# Mutating a nanobody against a bacterial cupin domain protein

The target is a bacterial cupin type-2 domain-containing protein.

Target sequence: MKQAINSTGTPMYLTNESEHDYRFGEYGPKYLTKGPRVHFGIVVITPGEAHPCHKHKTQEESFLVLEGECAVYVDGERVLIKQGDYLRCEPGESHLFRNESDKDFKSVFVKAPYSAEKDSVYIDWQPGQPFFKEE

Starting nanobody, numbered sequentially rather than by an antibody scheme: QVQLVESGGGMVQPGGSLRLSCAASGFTLSYFLMSWVRRAPGKGPEWVSYISAGNGYTLYADSVKGRFTISRDNAKNTLYLQMNSLKPEDTALYYCARVDWDSMEVAYWGQGTQVTVSS

Structure prediction before any mutation:
Amino acid sequence: MKQAINSTGTPMYLTNESEHDYRFGEYGPKYLTKGPRVHFGIVVITPGEAHPCHKHKTQEESFLVLEGECAVYVDGERVLIKQGDYLRCEPGESHLFRNESDKDFKSVFVKAPYSAEKDSVYIDWQPGQPFFKEE
Amino acid sequence: QVQLVESGGGMVQPGGSLRLSCAASGFTLSYFLMSWVRRAPGKGPEWVSYISAGNGYTLYADSVKGRFTISRDNAKNTLYLQMNSLKPEDTALYYCARVDWDSMEVAYWGQGTQVTVSS
């Protein structure tokens, strides 16, 4: 069996998601790569879990839903995304994820362009509050 | 204006219990990913436990699983760590932390509360 040669031997990069651990053990994000031009990962959100509202200063963030469904609040507007759906949040568009279902939600996420420094900004907002977009 | 104040540390014999508290002000604690982090003498920070926003899903480091329980009281805006079956290896300065979900960096720390487990 041959294995792909990683960044020290060839410019191509091959990996399997099973070689990467979710940040919170069984849920949260895991990155398959950080750079050189994008962040690319997979996120799992368990039933009832919510991720705080945030926006990216310079990055777009896009999602391709692999399993389940999740409510996403984009600038306060609730959108239900489900298996096979693609969602793109532009720089400056806030998003909050809440898995309101009884099954795990699993999605690819891509942040572009790559940023070595933190690009996210927390937004102090929850569903049920009035949403105000600055600028 | 965000403030985290830990309390409840002290000296305890091996096998004993302590309950740590973290009073949060300037934000609603249940809206954020919260963590307990500890720093043993001469070592870097080690995450101990997380509690998620929303439903409060919990995770534990293997070294404390089954012995420690993270919880929160939303009415009091307070995070807790119940520590049972304490071992000398649990000796550390324990911090309450608000964690940025996206970067996994600590956004805010408390001052810490010392836990010392000695025979």
């Amino acid at each position: 069996m041959k294995q792909a040669i990683n960044s020290t031997g060839t410019p191509m990069y091959l990996t399997n998601e099973s070689e990467h651990d979710y940040r919170f053990g069984e849920y949260g994000p895991k990155y398959l790569t950080k750079g050189p031009r994008v962040h690319f990962g997979i996120v799992v959100i368990t039933p009832g879990e919510a991720h705080p509202c945030h926006k990216h200063k310079t990055q777009e963030e896009s999602f391709l839903v692999l399993e389940g469904e999740c409510a996403v609040y984009v600038d306060g507007e609730r959108v239900l995304i489900k298996q096979g759906d693609y969602l793109r949040c532009e720089p400056g568009e806030s998003h909050l994820f809440r898995n309101e279902s009884d099954k795990d939600f699993k999605s690819v996420f891509v942040k572009a362009p790559y940023s070595a420094e933190k690009d996210s900004v927390y937004i102090d907002w929850q569903p049920g509050q009035p949403f105000f977009k600055e600028e | 204006q965000v403030q985290l104040v830990e309390s409840g540390g002290g000296m305890v014999q091996p096998g004993g219990s302590l309950r740590l508290s973290c009073a949060a002000s300037g934000f609603t604690l249940s809206y954020f990913l919260m963590s307990w982090v500890r720093r043993a003498p001469g070592k870097g920070p080690e995450w101990v436990s997380y509690i998620s926003a929303g439903n409060g899903y919990t995770l534990y480091a293997d070294s404390v699983k089954g012995r420690f329980t993270i919880s929160r009281d939303n009415a009091k805006n307070t995070l807790y760590l119940q520590m049972n079956s304490l071992k000398p290896e649990d000796t550390a300065l324990y911090y309450c932390a608000r964690v940025d979900w996206d970067s996994m960096e600590v956004a805010y720390w408390g001052q810490g509360t010392q836990v010392t487990v000695s025979s």

All structures and binding outcomes here come from computation, not from measurement.

1. Y31N, in CDR1, is predicted to be strongly beneficial. The tyrosine only rests against target Q126, whereas asparagine keeps that contact and hydrogen-bonds to both D124 and Q126. Binder T28 and F32 also gain contacts with this target loop, suggesting that a compact amide lets CDR1 settle against it better than a bulky ring does. This variant becomes the parent, the design on which further mutations are made.

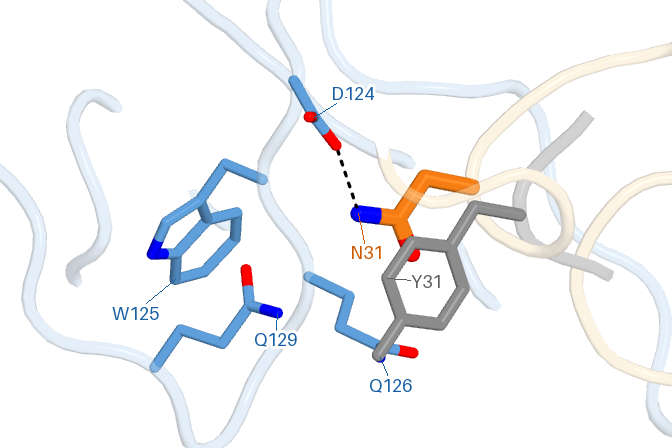
Y31N beside target D124, W125, Q126 and Q129, with the old side chain in gray, the new one in orange and target residues in blue. The close-ups each come from a single predicted structure, whose polar contacts are dashed; the text counts only contacts that most of the models share.

2. With D102S, in CDR3, computed binding goes down sharply. The aspartate forms a salt bridge with target K111 and hydrogen-bonds to S120 and Y122, while serine retains only a backbone hydrogen bond to target R23. A short, neutral side chain cannot complement the lysine's charge, which probably explains much of the loss.

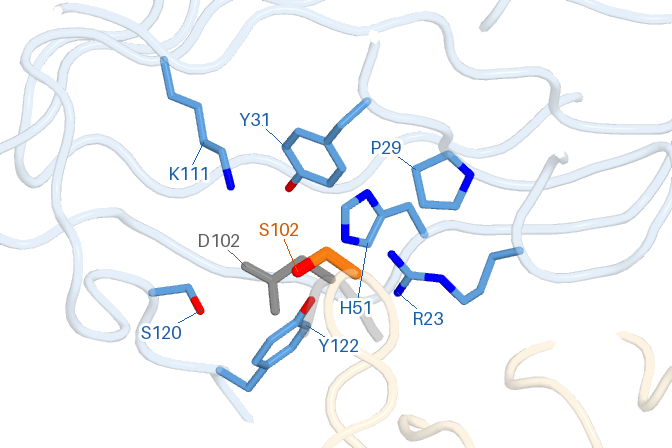
D102S with target residues including R23, K111, S120 and Y122.

3. W101L, also in CDR3, is expected to hurt badly. Tryptophan spreads across target F24, G28, P29, V43, H51, P52 and Y122. Leucine still meets F24, P29 and H51 and keeps the backbone hydrogen bond to Y122, but gives up the remaining packing. Being hydrophobic is apparently not enough at a site that accommodates the whole broad indole ring.

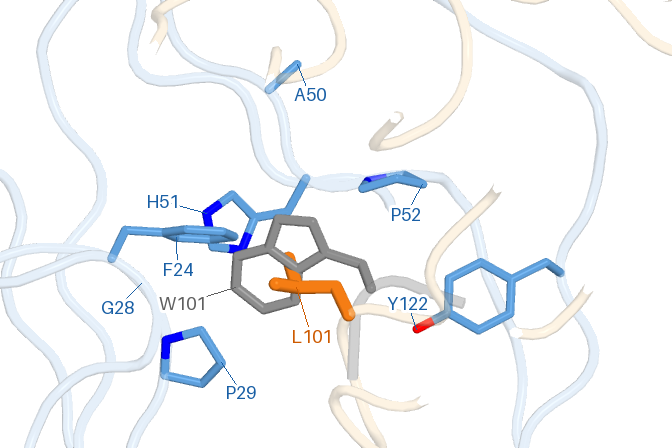
W101L among target F24, G28, P29, H51, P52 and Y122.

4. N55F, in CDR2, is predicted to be deleterious. Both side chains lie against target G48, so the large ring finds no additional partner. Elsewhere, binder Y57 loses a backbone hydrogen bond to target E49, while binder N31 gains a bond to target Q129. A glycine may simply offer too little surface to reward a large hydrophobic group.

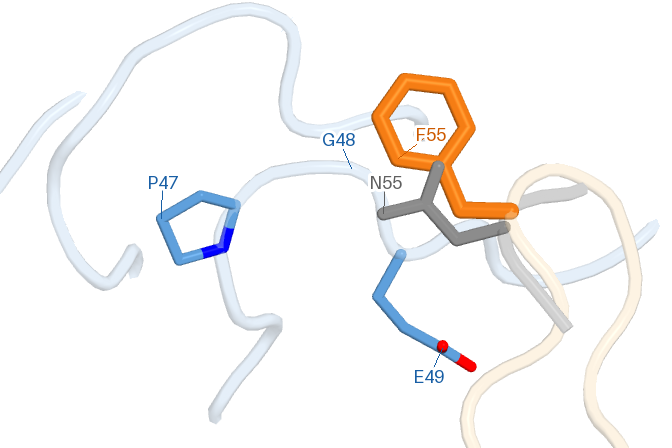
N55F next to target P47, G48 and E49.

5. N55E lowers computed binding. Glutamate trades the packing against target G48 for a backbone-to-backbone hydrogen bond, and its charge finds no partner. Farther away, binder D102 loses its hydrogen bonds to target S120 and Y122 but gains contact with target Y31. The cost could come from the unpaired charge or from these wider shifts.

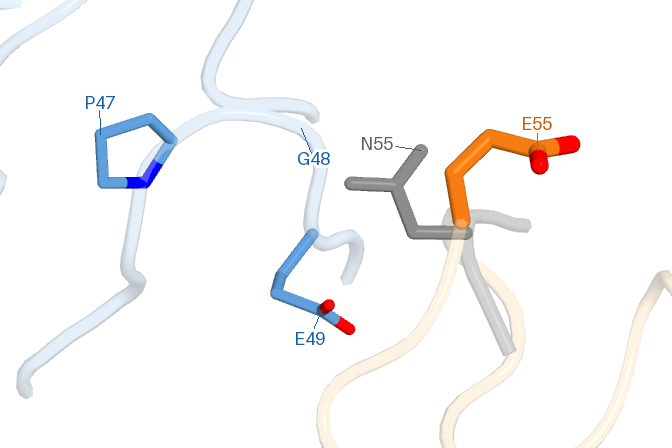
N55E alongside target P47, G48 and E49.

6. The CDR3 mutation D100I is predicted to be highly deleterious. Aspartate makes a salt bridge with target K118 and touches Y122. Isoleucine touches both but cannot pair with the charge, and binder D102 loses some of its hold on target S120 and Y122. Together with variant 2, this suggests that the target's lysines need acidic partners in CDR3.

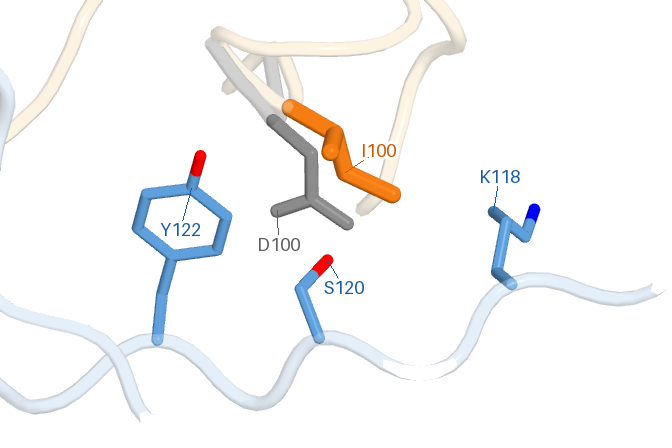
D100I with target K118, S120 and Y122.

7. N55G sends computed binding far down. The contact with target G48 disappears, and the binder backbone at positions 54 to 56 hydrogen-bonds to target E49 instead. Meanwhile, binder T28 and F32 lose contacts around target I123 and D124. Glycine here creates a run of three glycines, whose flexibility may let CDR2 rearrange at the expense of CDR1.

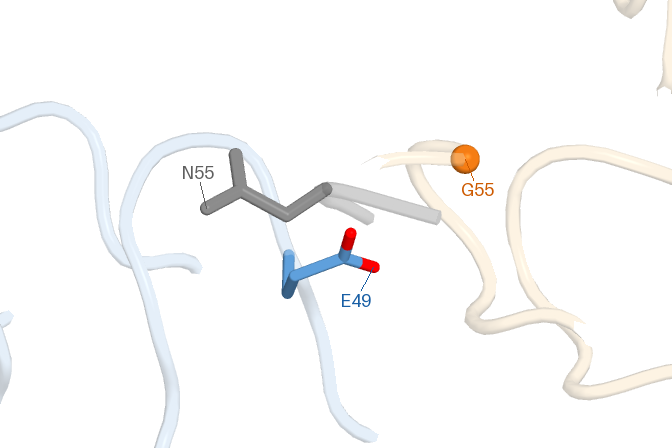
N55G near target E49, with the old binder laid onto the new pose.

8. F27N+Y57Q is expected to help. In CDR1, binder position 27 only grazes target D124 with either side chain, although neighboring T28 gains a hydrogen bond to that aspartate. In CDR2, glutamine keeps the old tyrosine's contact with target Y27, gives up those with E49 and adds a hydrogen bond to T46. The new polar contacts may explain the gain, but neither mutation is tested alone, so neither can take the credit. Both pass into the new parent.

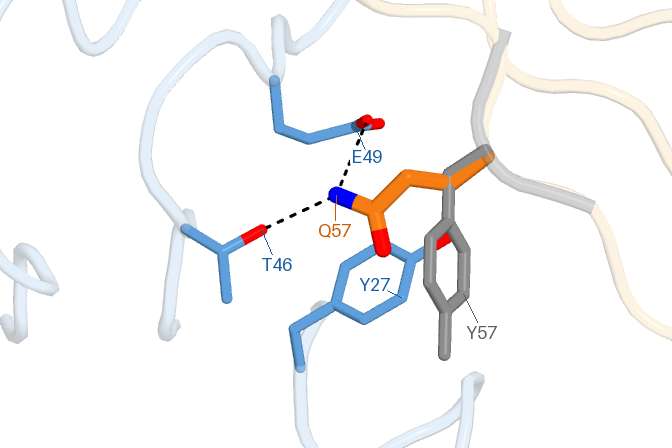
Y57Q with target Y27, T46 and E49.

9. Computed binding goes up with A53I, in CDR2. Alanine scarcely reaches target P52, whereas isoleucine sits against both A50 and P52. The larger, branched side chain seems to fill a nonpolar space that a methyl group leaves open. CDR1 also gains contacts with target D124 and Q126, although binder N55 and D102 lose hydrogen bonds. This variant is now the parent.

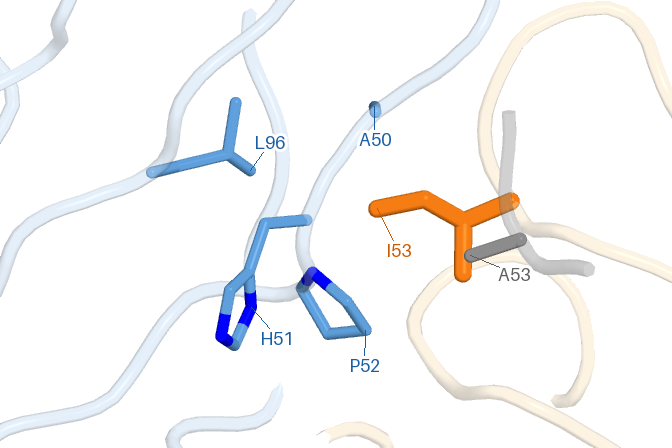
A53I beside target A50, H51, P52 and L96.

10. A107D, in CDR3, is predicted to be neutral. Alanine has no consistent contact with the target, and aspartate adds a salt bridge to target K118. That lysine already pairs with binder D100, so another acid may gain only enough to offset the cost of shedding its water. The parent keeps A107.

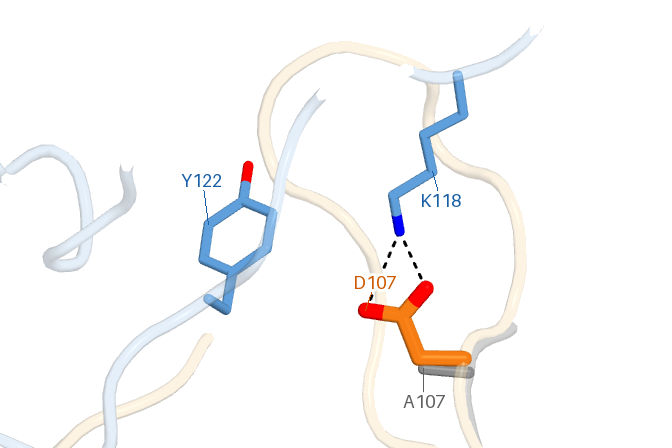
A107D near target K118 and Y122.

11. N31S+F32Y, in CDR1, is expected to hurt considerably. Binder N31 hydrogen-bonds to target D124, Q126 and Q129 and lies against W125, but serine reaches only D124. At binder position 32, tyrosine keeps contact with target Y122 and D124 and adds a hydrogen bond to the D124 backbone, while losing I123. The reduced polar network is a plausible cause, though the effects of the two mutations cannot be separated.

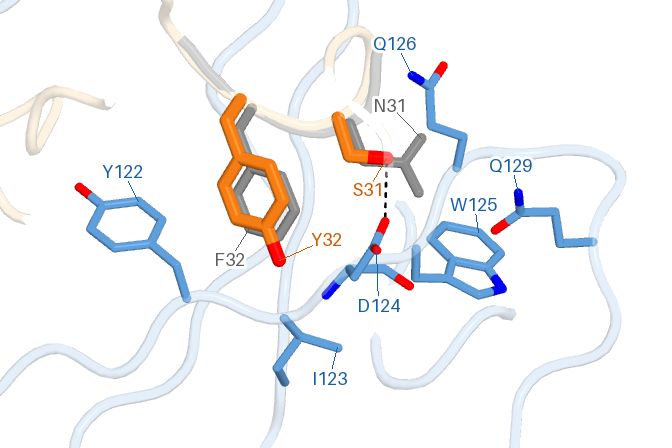
N31S+F32Y along target Y122 through Q126, with Q129.

12. With N55H, computed binding goes down. Histidine preserves both the packing and the backbone hydrogen bond that asparagine makes with target G48 in this parent, so the local contacts do not explain the result. Changes elsewhere are a mix of gains and losses. Asparagine is favored over phenylalanine, glutamate, glycine and histidine, perhaps because it best suits the shape of this CDR2 turn.

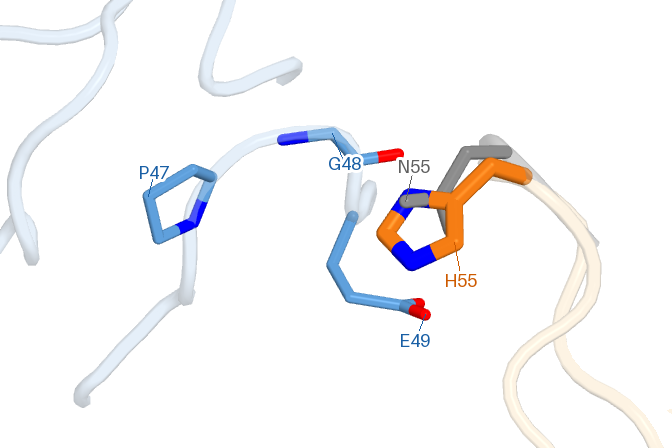
N55H with target P47, G48 and E49.

13. L59Y, in CDR2, leaves computed binding about the same. Leucine touches target F24 and Y27. Tyrosine keeps Y27, lets go of F24 and hydrogen-bonds to target E49. The polar gain appears to balance the hydrophobic loss, and leucine stays in the parent.

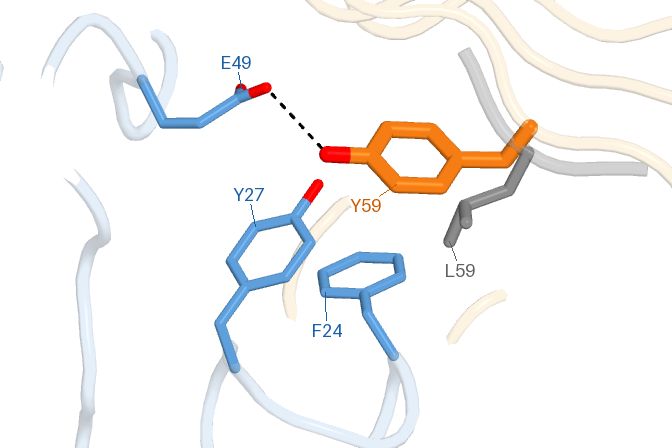
L59Y beside target F24, Y27 and E49.

14. F32S is predicted to be deleterious. The phenyl ring lies along target Y122, I123 and D124, of which serine reaches only Y122. Binder T28 also loses a hydrogen bond to target D124, and binder D100 loses its contacts with target Y122. The ring probably both covers this stretch and helps position the residues around it.

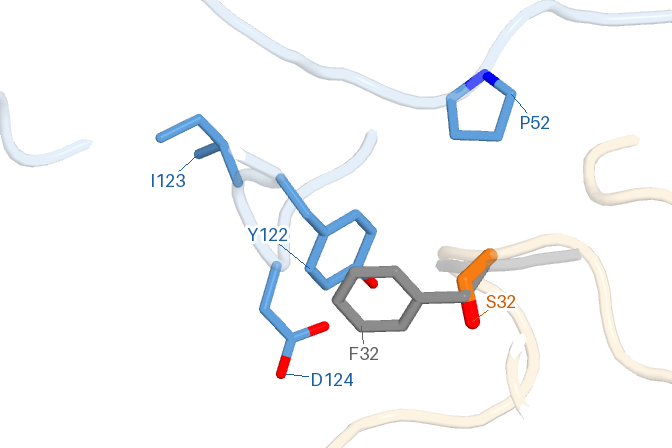
F32S with target P52, Y122, I123 and D124.

15. M104G, in CDR3, is predicted to be beneficial. Methionine rests against target R23 and F24, while glycine only brushes R23, so direct contacts do not account for the gain. Elsewhere, binder W101 gains a hydrogen bond to target E49 and binder Q57 engages target P47 and G48, although binder N55 and D102 give up some contact. Removing the side chain may let the loops seat differently. This variant becomes the parent.

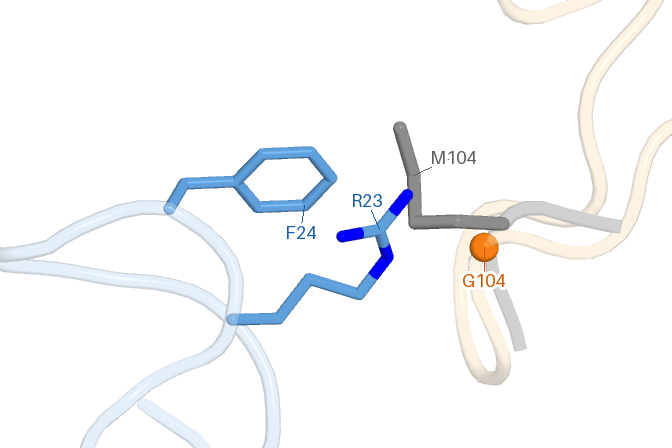
M104G next to target R23 and F24.

16. L59F is expected to hurt. In this parent, leucine contacts target F24, and phenylalanine meets target Y27 instead. Binder I53 also loses target L96, and binder Q57 loses target P47 and G48. Both aromatic replacements at position 59 forfeit F24, but phenylalanine has no hydroxyl to compensate with a hydrogen bond. That may be why tyrosine is tolerated, though the two are tested on different parents.

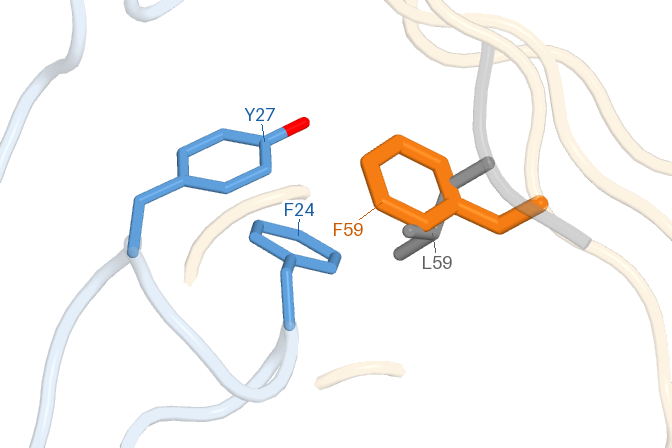
L59F with target F24 and Y27.

17. G54N, in CDR2, brings computed binding down. Either residue makes only glancing contact with target Q126, and the scattered changes at binder Q57, W101 and D102 give no clear explanation. One possibility is that this turn prefers a backbone shape that glycine adopts more easily.

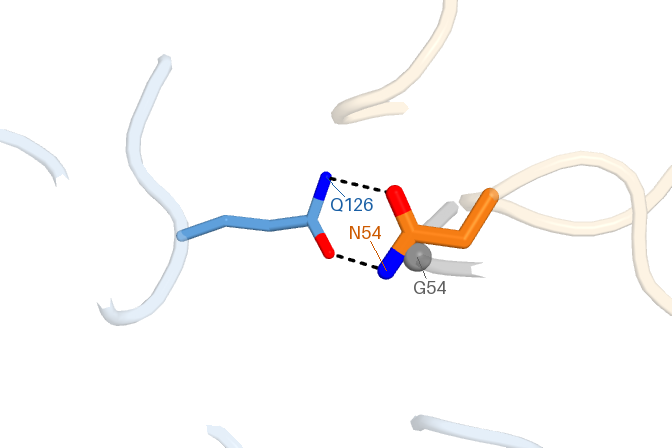
G54N near target Q126.

18. S52N, also in CDR2, is predicted to be strongly deleterious. Serine hydrogen-bonds to target E49, but the asparagine variant cannot be placed reliably on the target, so its contacts are unknown. The longer amide may not fit where the small hydroxyl does, although that remains a guess. The parent keeps S52.

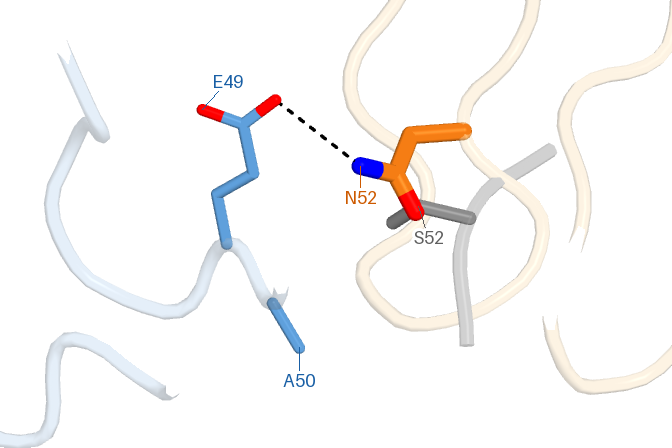
S52N with target E49 and A50.

The best design overall is variant 15, which carries F27N+Y31N+A53I+Y57Q+M104G. Its predicted binding is far better than that of the starting nanobody, and its interface is modelled with confidence.

Final sequence: QVQLVESGGGMVQPGGSLRLSCAASGNTLSNFLMSWVRRAPGKGPEWVSYISIGNGQTLYADSVKGRFTISRDNAKNTLYLQMNSLKPEDTALYYCARVDWDSGEVAYWGQGTQVTVSS

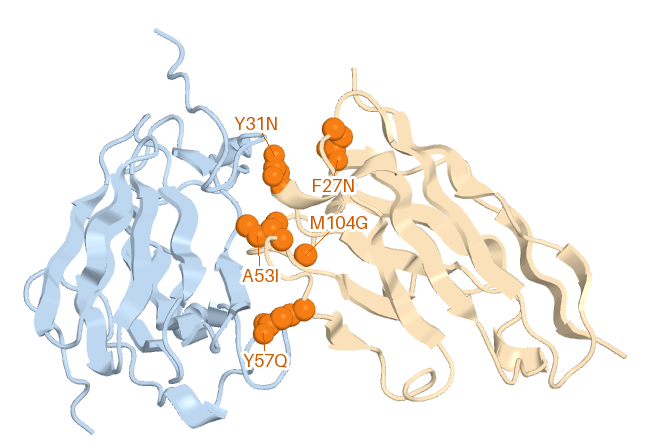
The final complex, with the target in pale blue, the binder in pale orange and side chains that differ from the start as orange spheres.

Against this target, the predictions favor a CDR3 with a large aromatic residue between two acids. Binder W101 fills the site lined by target F24, P29, V43 and H51, while binder D100 and D102 pair with target K118 and K111. In CDR1, they favor asparagine at 31 to hydrogen-bond with target D124, Q126 and Q129, and phenylalanine at 32 to cover target Y122 through D124. In CDR2, they favor a small hydroxyl at 52 for target E49, a branched hydrophobic residue at 53 for target A50, P52 and L96, glycine at 54 and asparagine at 55. Leucine at 59 suits target F24, with tyrosine about as good, and binder N27 and Q57 are supported only as a pair.

The predictions argue against removing either of those CDR3 charges, shrinking the rings at 32 and 101, replacing S52, G54 or N55, or putting phenylalanine at 59. They also give no reason to add contacts for their own sake: an extra salt bridge from position 107 leaves computed binding about level, while glycine at 104 is favored over a methionine that touches more of the target.